# Side-chain swaps in a nanobody against cellular retinoic acid-binding protein 1

The target is cellular retinoic acid-binding protein 1: MERKIPDFAGTWEMKSSENFEELLKKLGVNVMLRMIAVKAASKPLVEITQDGETLSIKTSTTVRTTHINFTVGQEFNEATVDGRPCTSFPRWETDSKISCEQTLQKGEGPKTSWTREITNDGKLILTMGADDVICTRVYERQ

The starting nanobody, numbered sequentially rather than by an antibody scheme: QVQLQESGGGLVQAGGSLRLSCAASGSTYSIYGAGWYRQAPGKQREFVAISLGASTKYAGSVKGRFTISRDNAKNTVYLQMNSLEPEDTAVYYCNVYQGGQEYWGQGTQVTVSA

Modelled complex:
Amino acid sequence: MERKIPDFAGTWEMKSSENFEELLKKLGVNVMLRMIAVKAASKPLVEITQDGETLSIKTSTTVRTTHINFTVGQEFNEATVDGRPCTSFPRWETDSKISCEQTLQKGEGPKTSWTREITNDGKLILTMGADDVICTRVYERQ
Amino acid sequence: QVQLQESGGGLVQAGGSLRLSCAASGSTYSIYGAGWYRQAPGKQREFVAISLGASTKYAGSVKGRFTISRDNAKNTVYLQMNSLEPEDTAVYYCNVYQGGQEYWGQGTQVTVSA
């Protein structure tokens, strides 16, 4: 059985975002910081390069630039959306969707996770979770 | 346990300058976001400046005179205060979000004399 590898590569522009402030509030980010973060989230740019199941994802906003590199099925280190170092384990949930559980390297906090999925119409869907709060972002290729 | 050490306050004549520092210790996390607030006698604590990544925001009363900055390698936040006025007299508090928690400094007194 051969795995179909969806094409995540490209430069992606966010077209919608739901619940980002609620996600940050669940994580404990104060109101002043949430106001800045939400404004910056209106124009994130995502650049993905891909070699098979290995992805390099750079996300750029005015408040944060992140760059993660991982191979699906292998743990890697990153930070939660509010900057807590974590160990992430990405795996294929479906043929087109990567799900990732995060474990804090130190301390306690809400259980965090993310998913990245390519839809049939070629959109990129990012979800970010903190316990029962889910933020959903939709991106289109430039 | 994270501790914030504020310094740089004091007495200064109107028109003068001060630089406040706030060093975070006791954590291996980098500062996620940071800000400065102040409280004058008999008044509520008010927002002064806040920094998240490259983005900053200032209270209107200090815009153009105060600059927030930070050195993430030293886990330190700064407030450069120029063109000080007697109305800037207050206890200044730093506020840091780091490692999923919010921390407040003990405050440092700034007194601007006429």
């Amino acid at each position: 059985m051969e795995r179909k590898i969806p094409d995540f590569a490209g430069t992606w522009e966010m077209k919608s975002s739901e619940n980002f402030e609620e996600l940050l509030k669940k994580l404990g980010v104060n109101v002043m910081l949430r106001m800045i973060a939400v404004k910056a989230a209106s124009k994130p740019l995502v650049e993905i390069t891909q070699d098979g199941e290995t992805l390099s994802i750079k996300t750029s906003t005015t408040v944060r630039t992140t760059h993660i590199n991982f191979t699906v099925g292998q743990e890697f280190n990153e930070a939660t959306v509010d900057g807590r170092p974590c160990t992430s384990f990405p795996r294929w949930e479906t043929d087109s969707k990567i799900s990732c559980e995060q474990t804090l390297q130190k301390g306690e906090g809400p259980k965090t996770s993310w998913t990245r999925e390519i839809t049939n119409d070629g959109k990129l869907i990012l979800t970010m979770g903190a316990d029962d709060v889910i933020c959903t972002r939709v991106y289109e290729r430039q | 346990q994270v501790q914030l050490q504020e310094s740089g306050g004091g007495l200064v004549q109107a028109g003068g300058s001060l630089r406040l520092s706030c060093a975070a210790s006791g954590s291996t996390y980098s500062i996620y976001g940071a800000g400065w607030y102040r409280q004058a006698p008999g008044k509520q604590r008010e927002f002064v400046a806040i920094s998240l990544g490259a983005s900053t925001k200032y209270a209107g009363s200090v815009k153009g005179r105060f600059t927030i900055s930070r050195d993430n390698a030293k886990n330190t936040v700064y407030l450069q205060m120029n063109s000080l006025e007697p109305e800037d007299t207050a206890v200044y508090y730093c506020n840091v979000y780091q490692g999923g928690q919010e921390y407040w400094g003990q405050g440092t007194q700034v007194t601007v004399s006429a």

All structures and binding outcomes here were computed, and none has been checked by experiment.

## CDR1 and the binder's Y97

The first mutant was Y29F in CDR1, where the tyrosine had rested on target P85 and hydrogen-bonded to the backbone of target K106. It was predicted to bind far less tightly than the starting design, which remained the current lead. No reliable pose emerged. Phenylalanine keeps the ring and loses only the hydroxyl, which seems too little to explain such a drop.

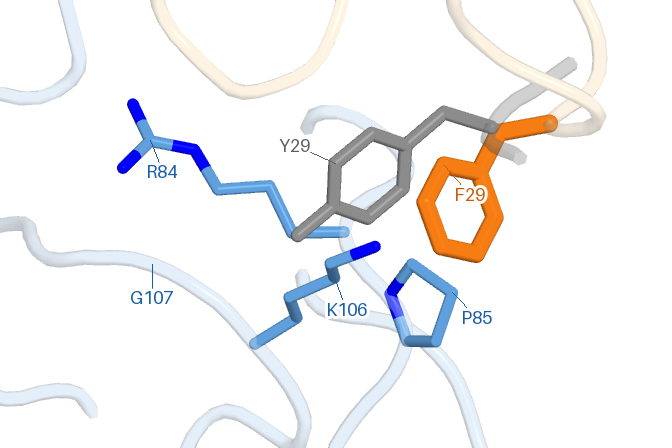
Y29F overlaid on the earlier pose near target P85 and K106, with the old side chain gray, the new one orange and target residues blue. Throughout, dashed lines are the polar contacts of just the one model drawn; only those that persist from model to model count as bonds in the text.

Next door, T28L replaced a threonine that only grazed target K106. The mutant was modelled as about equally effective and was not kept. Leucine settled against that lysine, while binder N95 lost its hydrogen bond to target N30, so the changes may have cancelled out.

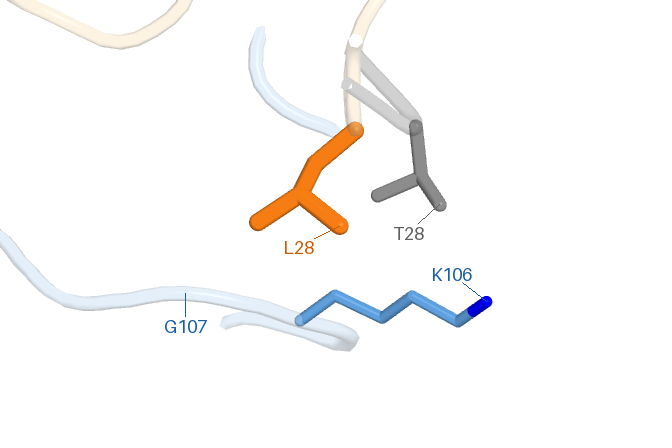
T28L beside target K106 and G107, with the old binder overlaid on the new pose.

Y32W and Y97I came together. Binder Y32, in CDR1, had leaned on target D82. Binder Y97, in CDR3, had contacted target G28, V29, L33 and D82, and hydrogen-bonded to D82 and the L27 backbone. The predicted consequence was a large loss, with no dependable pose. Isoleucine lacks the tyrosine's reach and hydroxyl, a plausible cause, although this pair could not separate the swaps.

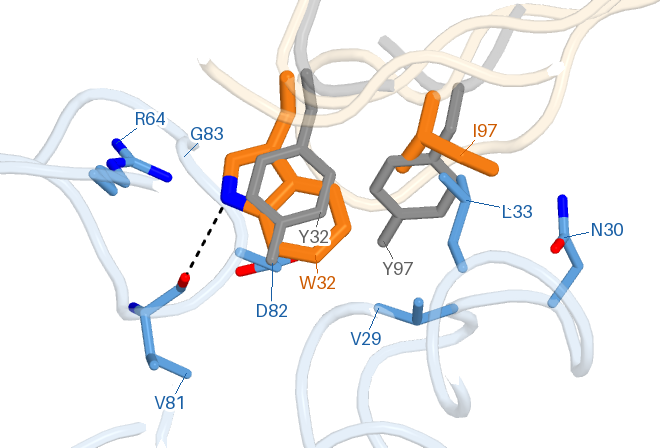
Y32W and Y97I among target V29, L33, R64 and D82.

Another mutant combined Y97Q, at that same well-connected tyrosine, with G53L, at a CDR2 glycine that brushed target T62 and V63. Here the swaps lowered predicted binding sharply and left the pose uncertain. Glutamine can hydrogen-bond but offers no ring, and leucine may have crowded or stiffened the loop.

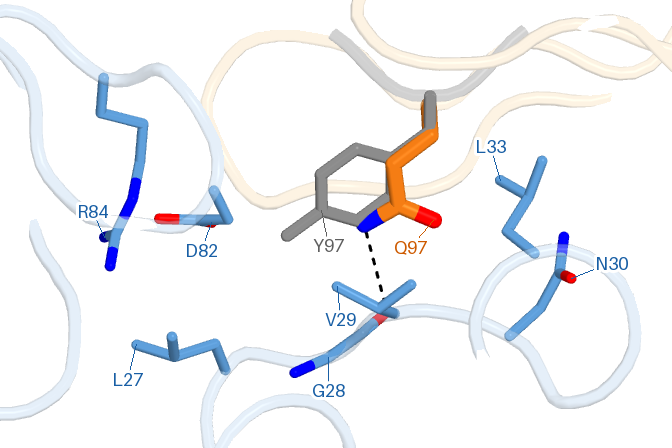
Y97Q near target L27, V29, L33 and D82.

## Around the target's helical patch

I50L changed a CDR2 residue lying against the target's helical M32, L33 and I36. Computed affinity turned out essentially unchanged, and the current lead stayed. Leucine touched the same residues, although the bond from binder N95 to target N30 dropped out. This greasy patch apparently accepted either branching pattern.

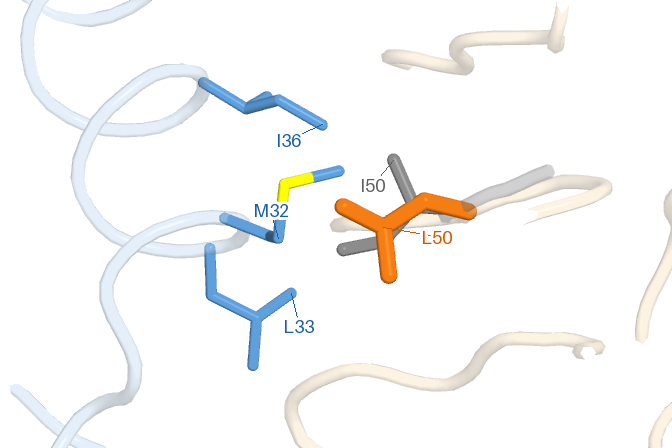
I50L against target M32, L33 and I36.

Back in CDR1, Y32L replaced the ring resting on target D82. This variant was expected to bind much less tightly than the current lead, and it could not be placed with confidence. Since the swap came alone, it suggested that this position needed a larger, flatter side chain or one able to hydrogen-bond.

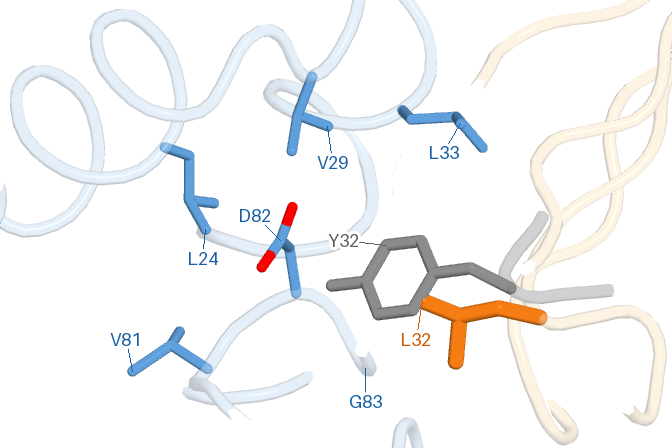
Y32L near target V29, L33, V81 and D82.

L52I altered the CDR2 leucine that sat on target I36, A37 and V63. It came out as a weaker predicted binder. Isoleucine kept those neighbours and added target L33, but binder Y29 and S55 lost their hydrogen bonds to the target, and Y97 slipped off target G28. Branching closer to the backbone may have nudged the whole nanobody out of position.

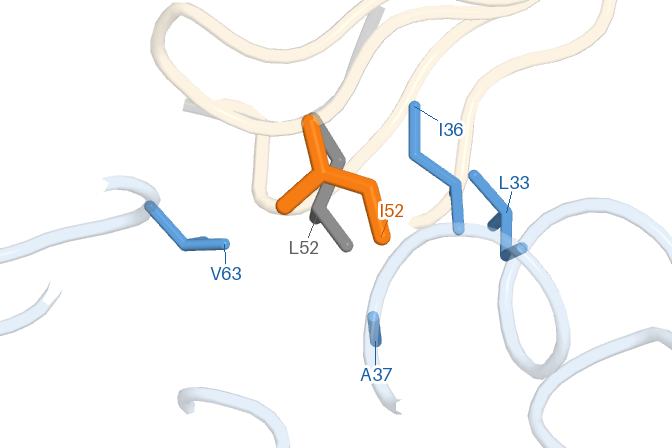
L52I beside target L33, I36, A37 and V63.

S55A and G99E followed. The CDR2 serine had hydrogen-bonded to target T62, and the CDR3 glycine had hardly reached target R84. The modelled effect on complex formation was a gain, making this the current lead. Binder E99 formed a salt bridge with target K106, while A55 lightly touched target I36, A40, T62 and V63. Binder Y29 lost its bond to the K106 backbone, which was evidently dispensable here. The new charge pair was the likeliest benefit, but neither swap was tested alone.

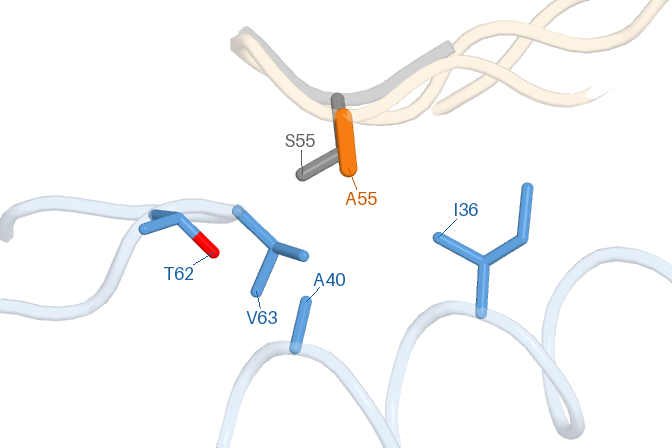
S55A near target I36, A40, T62 and V63.

The next mutant paired G33S, at a CDR1 glycine just grazing target L33, with L52F, at the leucine on target I36, A37 and V63. These lowered predicted binding a great deal. Both new residues contacted target L33, F52 also reached target R64, and binder Y32 gained contacts with target L33 and V81. However, binder Y97 lost its bond to the target L27 backbone and its packing against G28 and D82. The added bulk probably displaced that tyrosine, at a cost the new contacts could not repay.

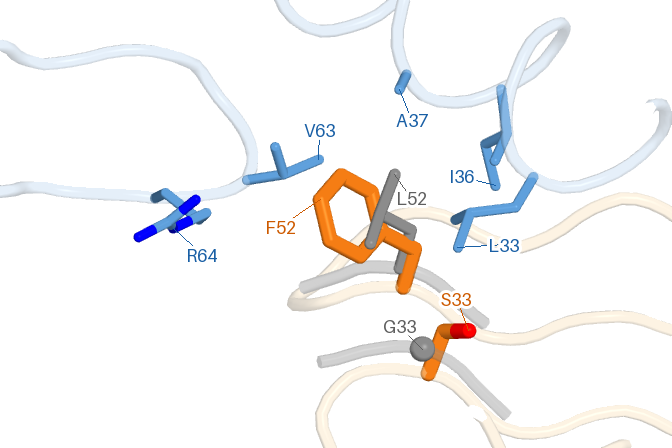
L52F and G33S near target L33, I36, V63 and R64.

## CDR3 and the target's loops

A55L enlarged the alanine lying loosely by target I36, and its partner Y97F removed the hydroxyl from the tyrosine bonded to target L27 and D82. Computed affinity fell steeply. Binder L55 met target I36, and F97 still lay on target G28, V29 and L33, but the tyrosine's hydrogen bonds were gone. So was the link from the binder's G100 backbone to target R84. A ring alone seemed insufficient, though L55 may have shared the blame.

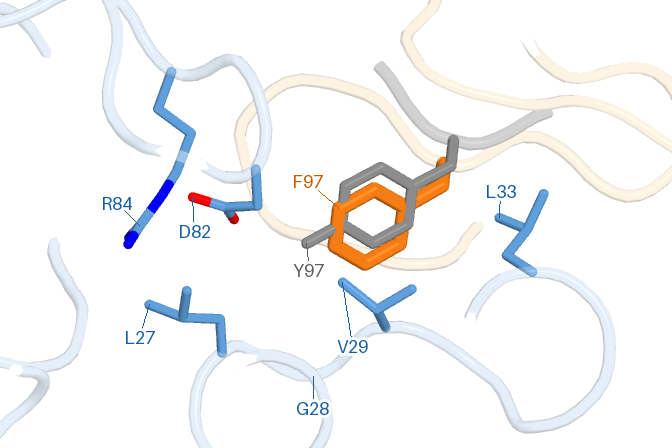
Y97F among target L27, V29, L33 and D82.

L52I returned, at the leucine facing target I36, A37 and V63, alongside G100R, at the CDR3 glycine bonded to target R84. This variant was predicted to bind far less tightly than the current lead and gave no trustworthy pose. L52I had already hurt by itself, and an arginine near the target's positive R84 and K106 could have added repulsion.

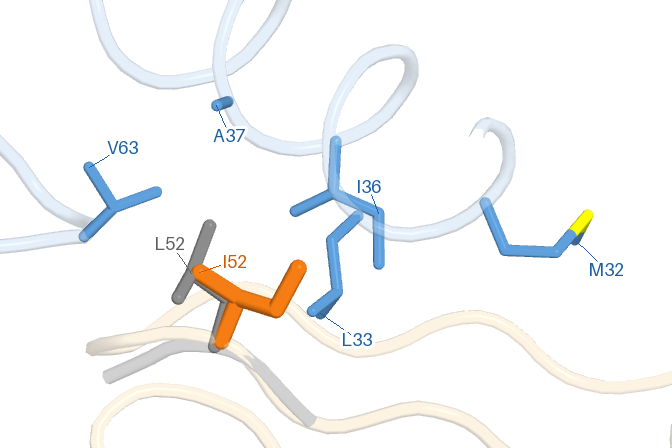
L52I overlaid on the earlier pose beside target L33, I36, A37 and V63.

Y97N was then tried alone, shortening the residue that spanned target L27, L33 and D82. It was a weaker binder in the model. Asparagine hydrogen-bonded to target G28 and N30 and still touched V29 and L33, but no longer reached L27 or D82. Binder E99 lost its salt bridge and G100 its bond to target R84, although Y29 regained the target K106 backbone and Y32 met target V29. A short polar residue apparently found nearby partners without holding CDR3 in place as well.

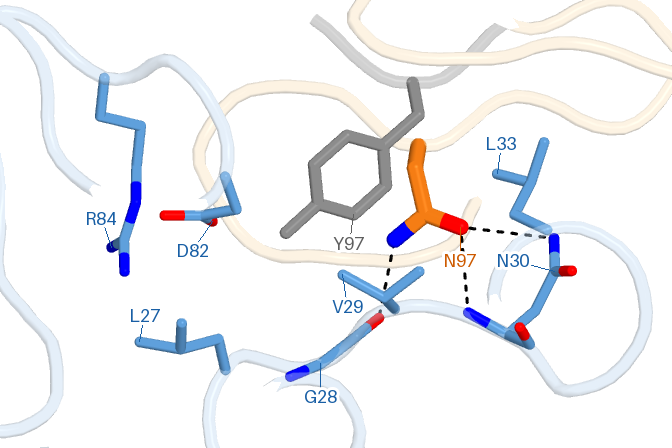
Y97N near target G28, V29, N30 and D82.

Y97D changed that same tyrosine, together with Y29L at the ring on target P85. The predicted result was a large loss, with no settled pose. Aspartate would bring a negative charge near target D82 and the greasy V29 and L33, while leucine would give up the flat surface against the proline. Either could have been costly.

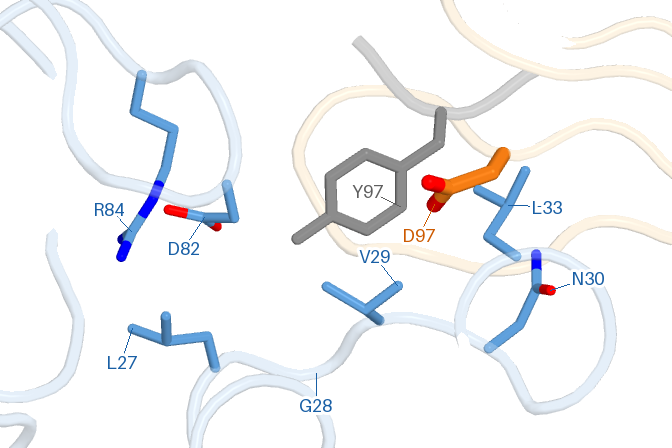
Y97D near target V29, L33, D82 and R84.

## Near target D82, N30 and P85

Y32W was next made by itself, enlarging the ring that leaned on target D82. Here the swap raised predicted binding, and the mutant became the current lead. Tryptophan spread across target V29, L33, R64 and D82 and hydrogen-bonded to the V81 backbone, while its own backbone bonded to R64. The broad indole and its NH donor probably suited this mixed greasy and polar site. That pointed to Y97I as the trouble in the earlier pairing, though the background had since changed.

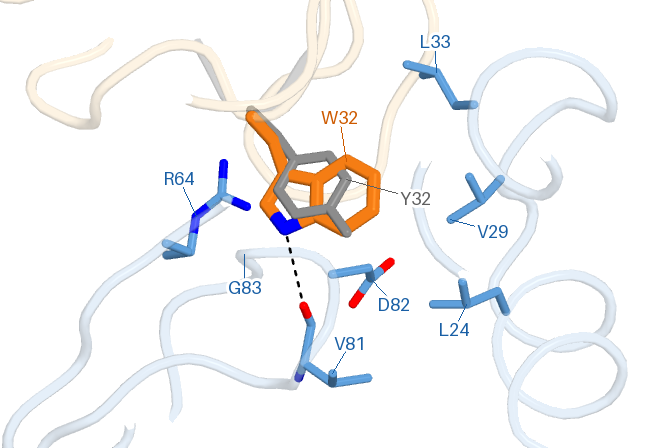
Y32W among target V29, L33, R64, V81 and D82.

N95D and E102H changed CDR3 residues that each hydrogen-bonded to target N30. Modelled affinity turned out higher, and both were carried into the current lead. Binder D95 kept its bond, while H102 lay against target N30 and bonded to the backbone of G28 and N30. The binder's framework Y37 also gained a bond to N30. The pair seemed to enclose that asparagine more fully, but the credit could not be divided.

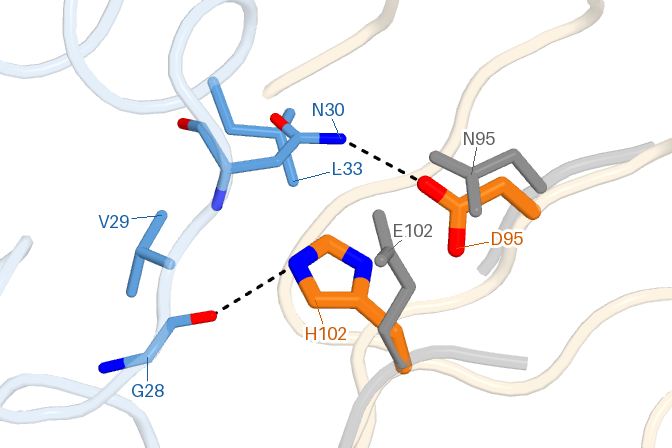
E102H and N95D around target G28, V29 and N30.

Y29F reappeared, at the tyrosine on target P85, paired with L52S, at the leucine on target I36, A37 and V63. This variant was expected to bind less tightly than the current lead. Binder F29 still sat on the proline, so phenylalanine could fit in this background. Binder S52 kept target I36 and bonded to R64 but let go of A37 and V63, while W32 picked up target L24. The lost hydrophobic cover was a likely cost, and Y29F may have contributed.

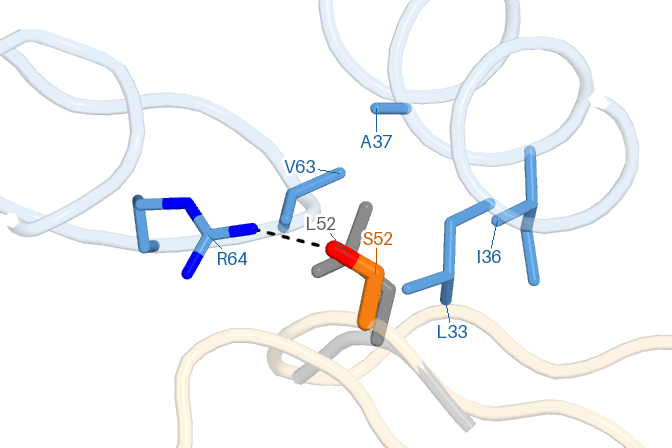
L52S near target I36, A37, V63 and R64.

A55I replaced the alanine now nestled against target I36, and Y97N again replaced the tyrosine bonded to target L27 and D82. The mutant was a much weaker predicted binder, without a credible pose. Y97N alone had done less harm in an earlier background, so a bulky residue at binder position 55 may have compounded it.

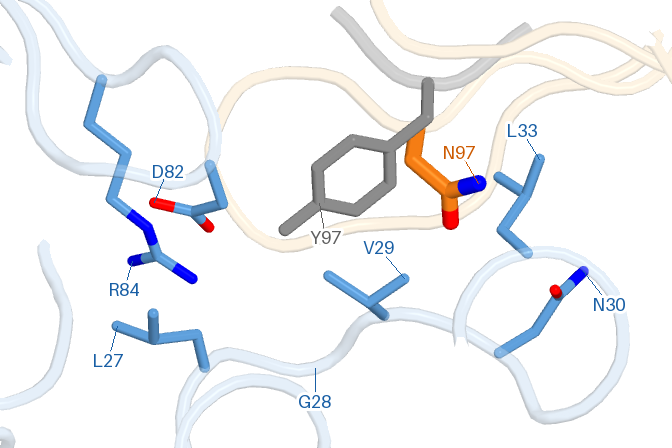
Y97N overlaid on the earlier pose near target L27, V29, L33 and D82.

E99D shortened the glutamate that lay on target P85 and paired with K106, while Q101G trimmed a CDR3 residue with no lasting target contact. The computed consequence was a loss, so neither was kept. Binder D99 only skimmed target R84, P85 and K106, and G101 made no steady contact. Binder Y37, I50 and L52 also lost touch with target N30, L33 and V63, respectively. Aspartate was probably too short for the salt bridge, and glycine may have loosened the loop.

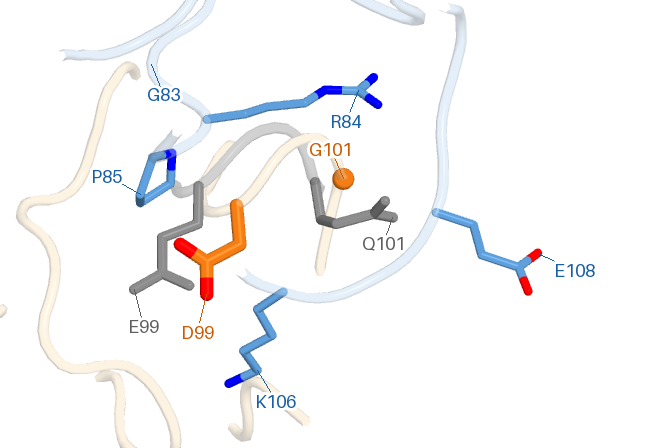
E99D and Q101G near target R84, P85 and K106.

## What this target wants from a binder

The best design carried Y32W, S55A, N95D, G99E and E102H, and was predicted to bind far better than the start, with a confidently modelled interface.

Its sequence: QVQLQESGGGLVQAGGSLRLSCAASGSTYSIWGAGWYRQAPGKQREFVAISLGAATKYAGSVKGRFTISRDNAKNTVYLQMNSLEPEDTAVYYCDVYQEGQHYWGQGTQVTVSA

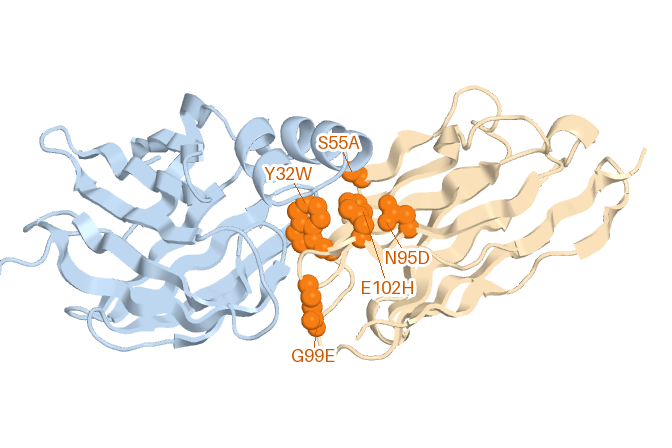
The whole final complex, with the target pale blue, the binder pale orange and side chains that differ from the start as orange spheres.

The predictions favored tryptophan at binder position 32 and tyrosine at 97, large rings that covered target V29 and L33 while hydrogen-bonding nearby. Every mutant that replaced Y97 fared worse. The target's helical M32, L33, I36 and A37 suited hydrophobic partners: framework F47, isoleucine or leucine at 50, and leucine at 52. Alanine was accommodated at 55, where larger residues appeared only in unfavorable pairs.

Around target N30, the models preferred a polar set of binder Y37, D95 and H102. Toward target P85 and K106, they favored keeping binder Y29 and a glutamate at 99, long enough to reach the lysine, with G100 beside target R84.

The predictions argued against shrinking binder residues 32 or 97 and reshaping L52. With less certainty, because those swaps came in pairs, they also discouraged shortening E99 and adding side chains at glycines 33, 53 and 100. Extra contacts did not help when the established ones were lost in exchange.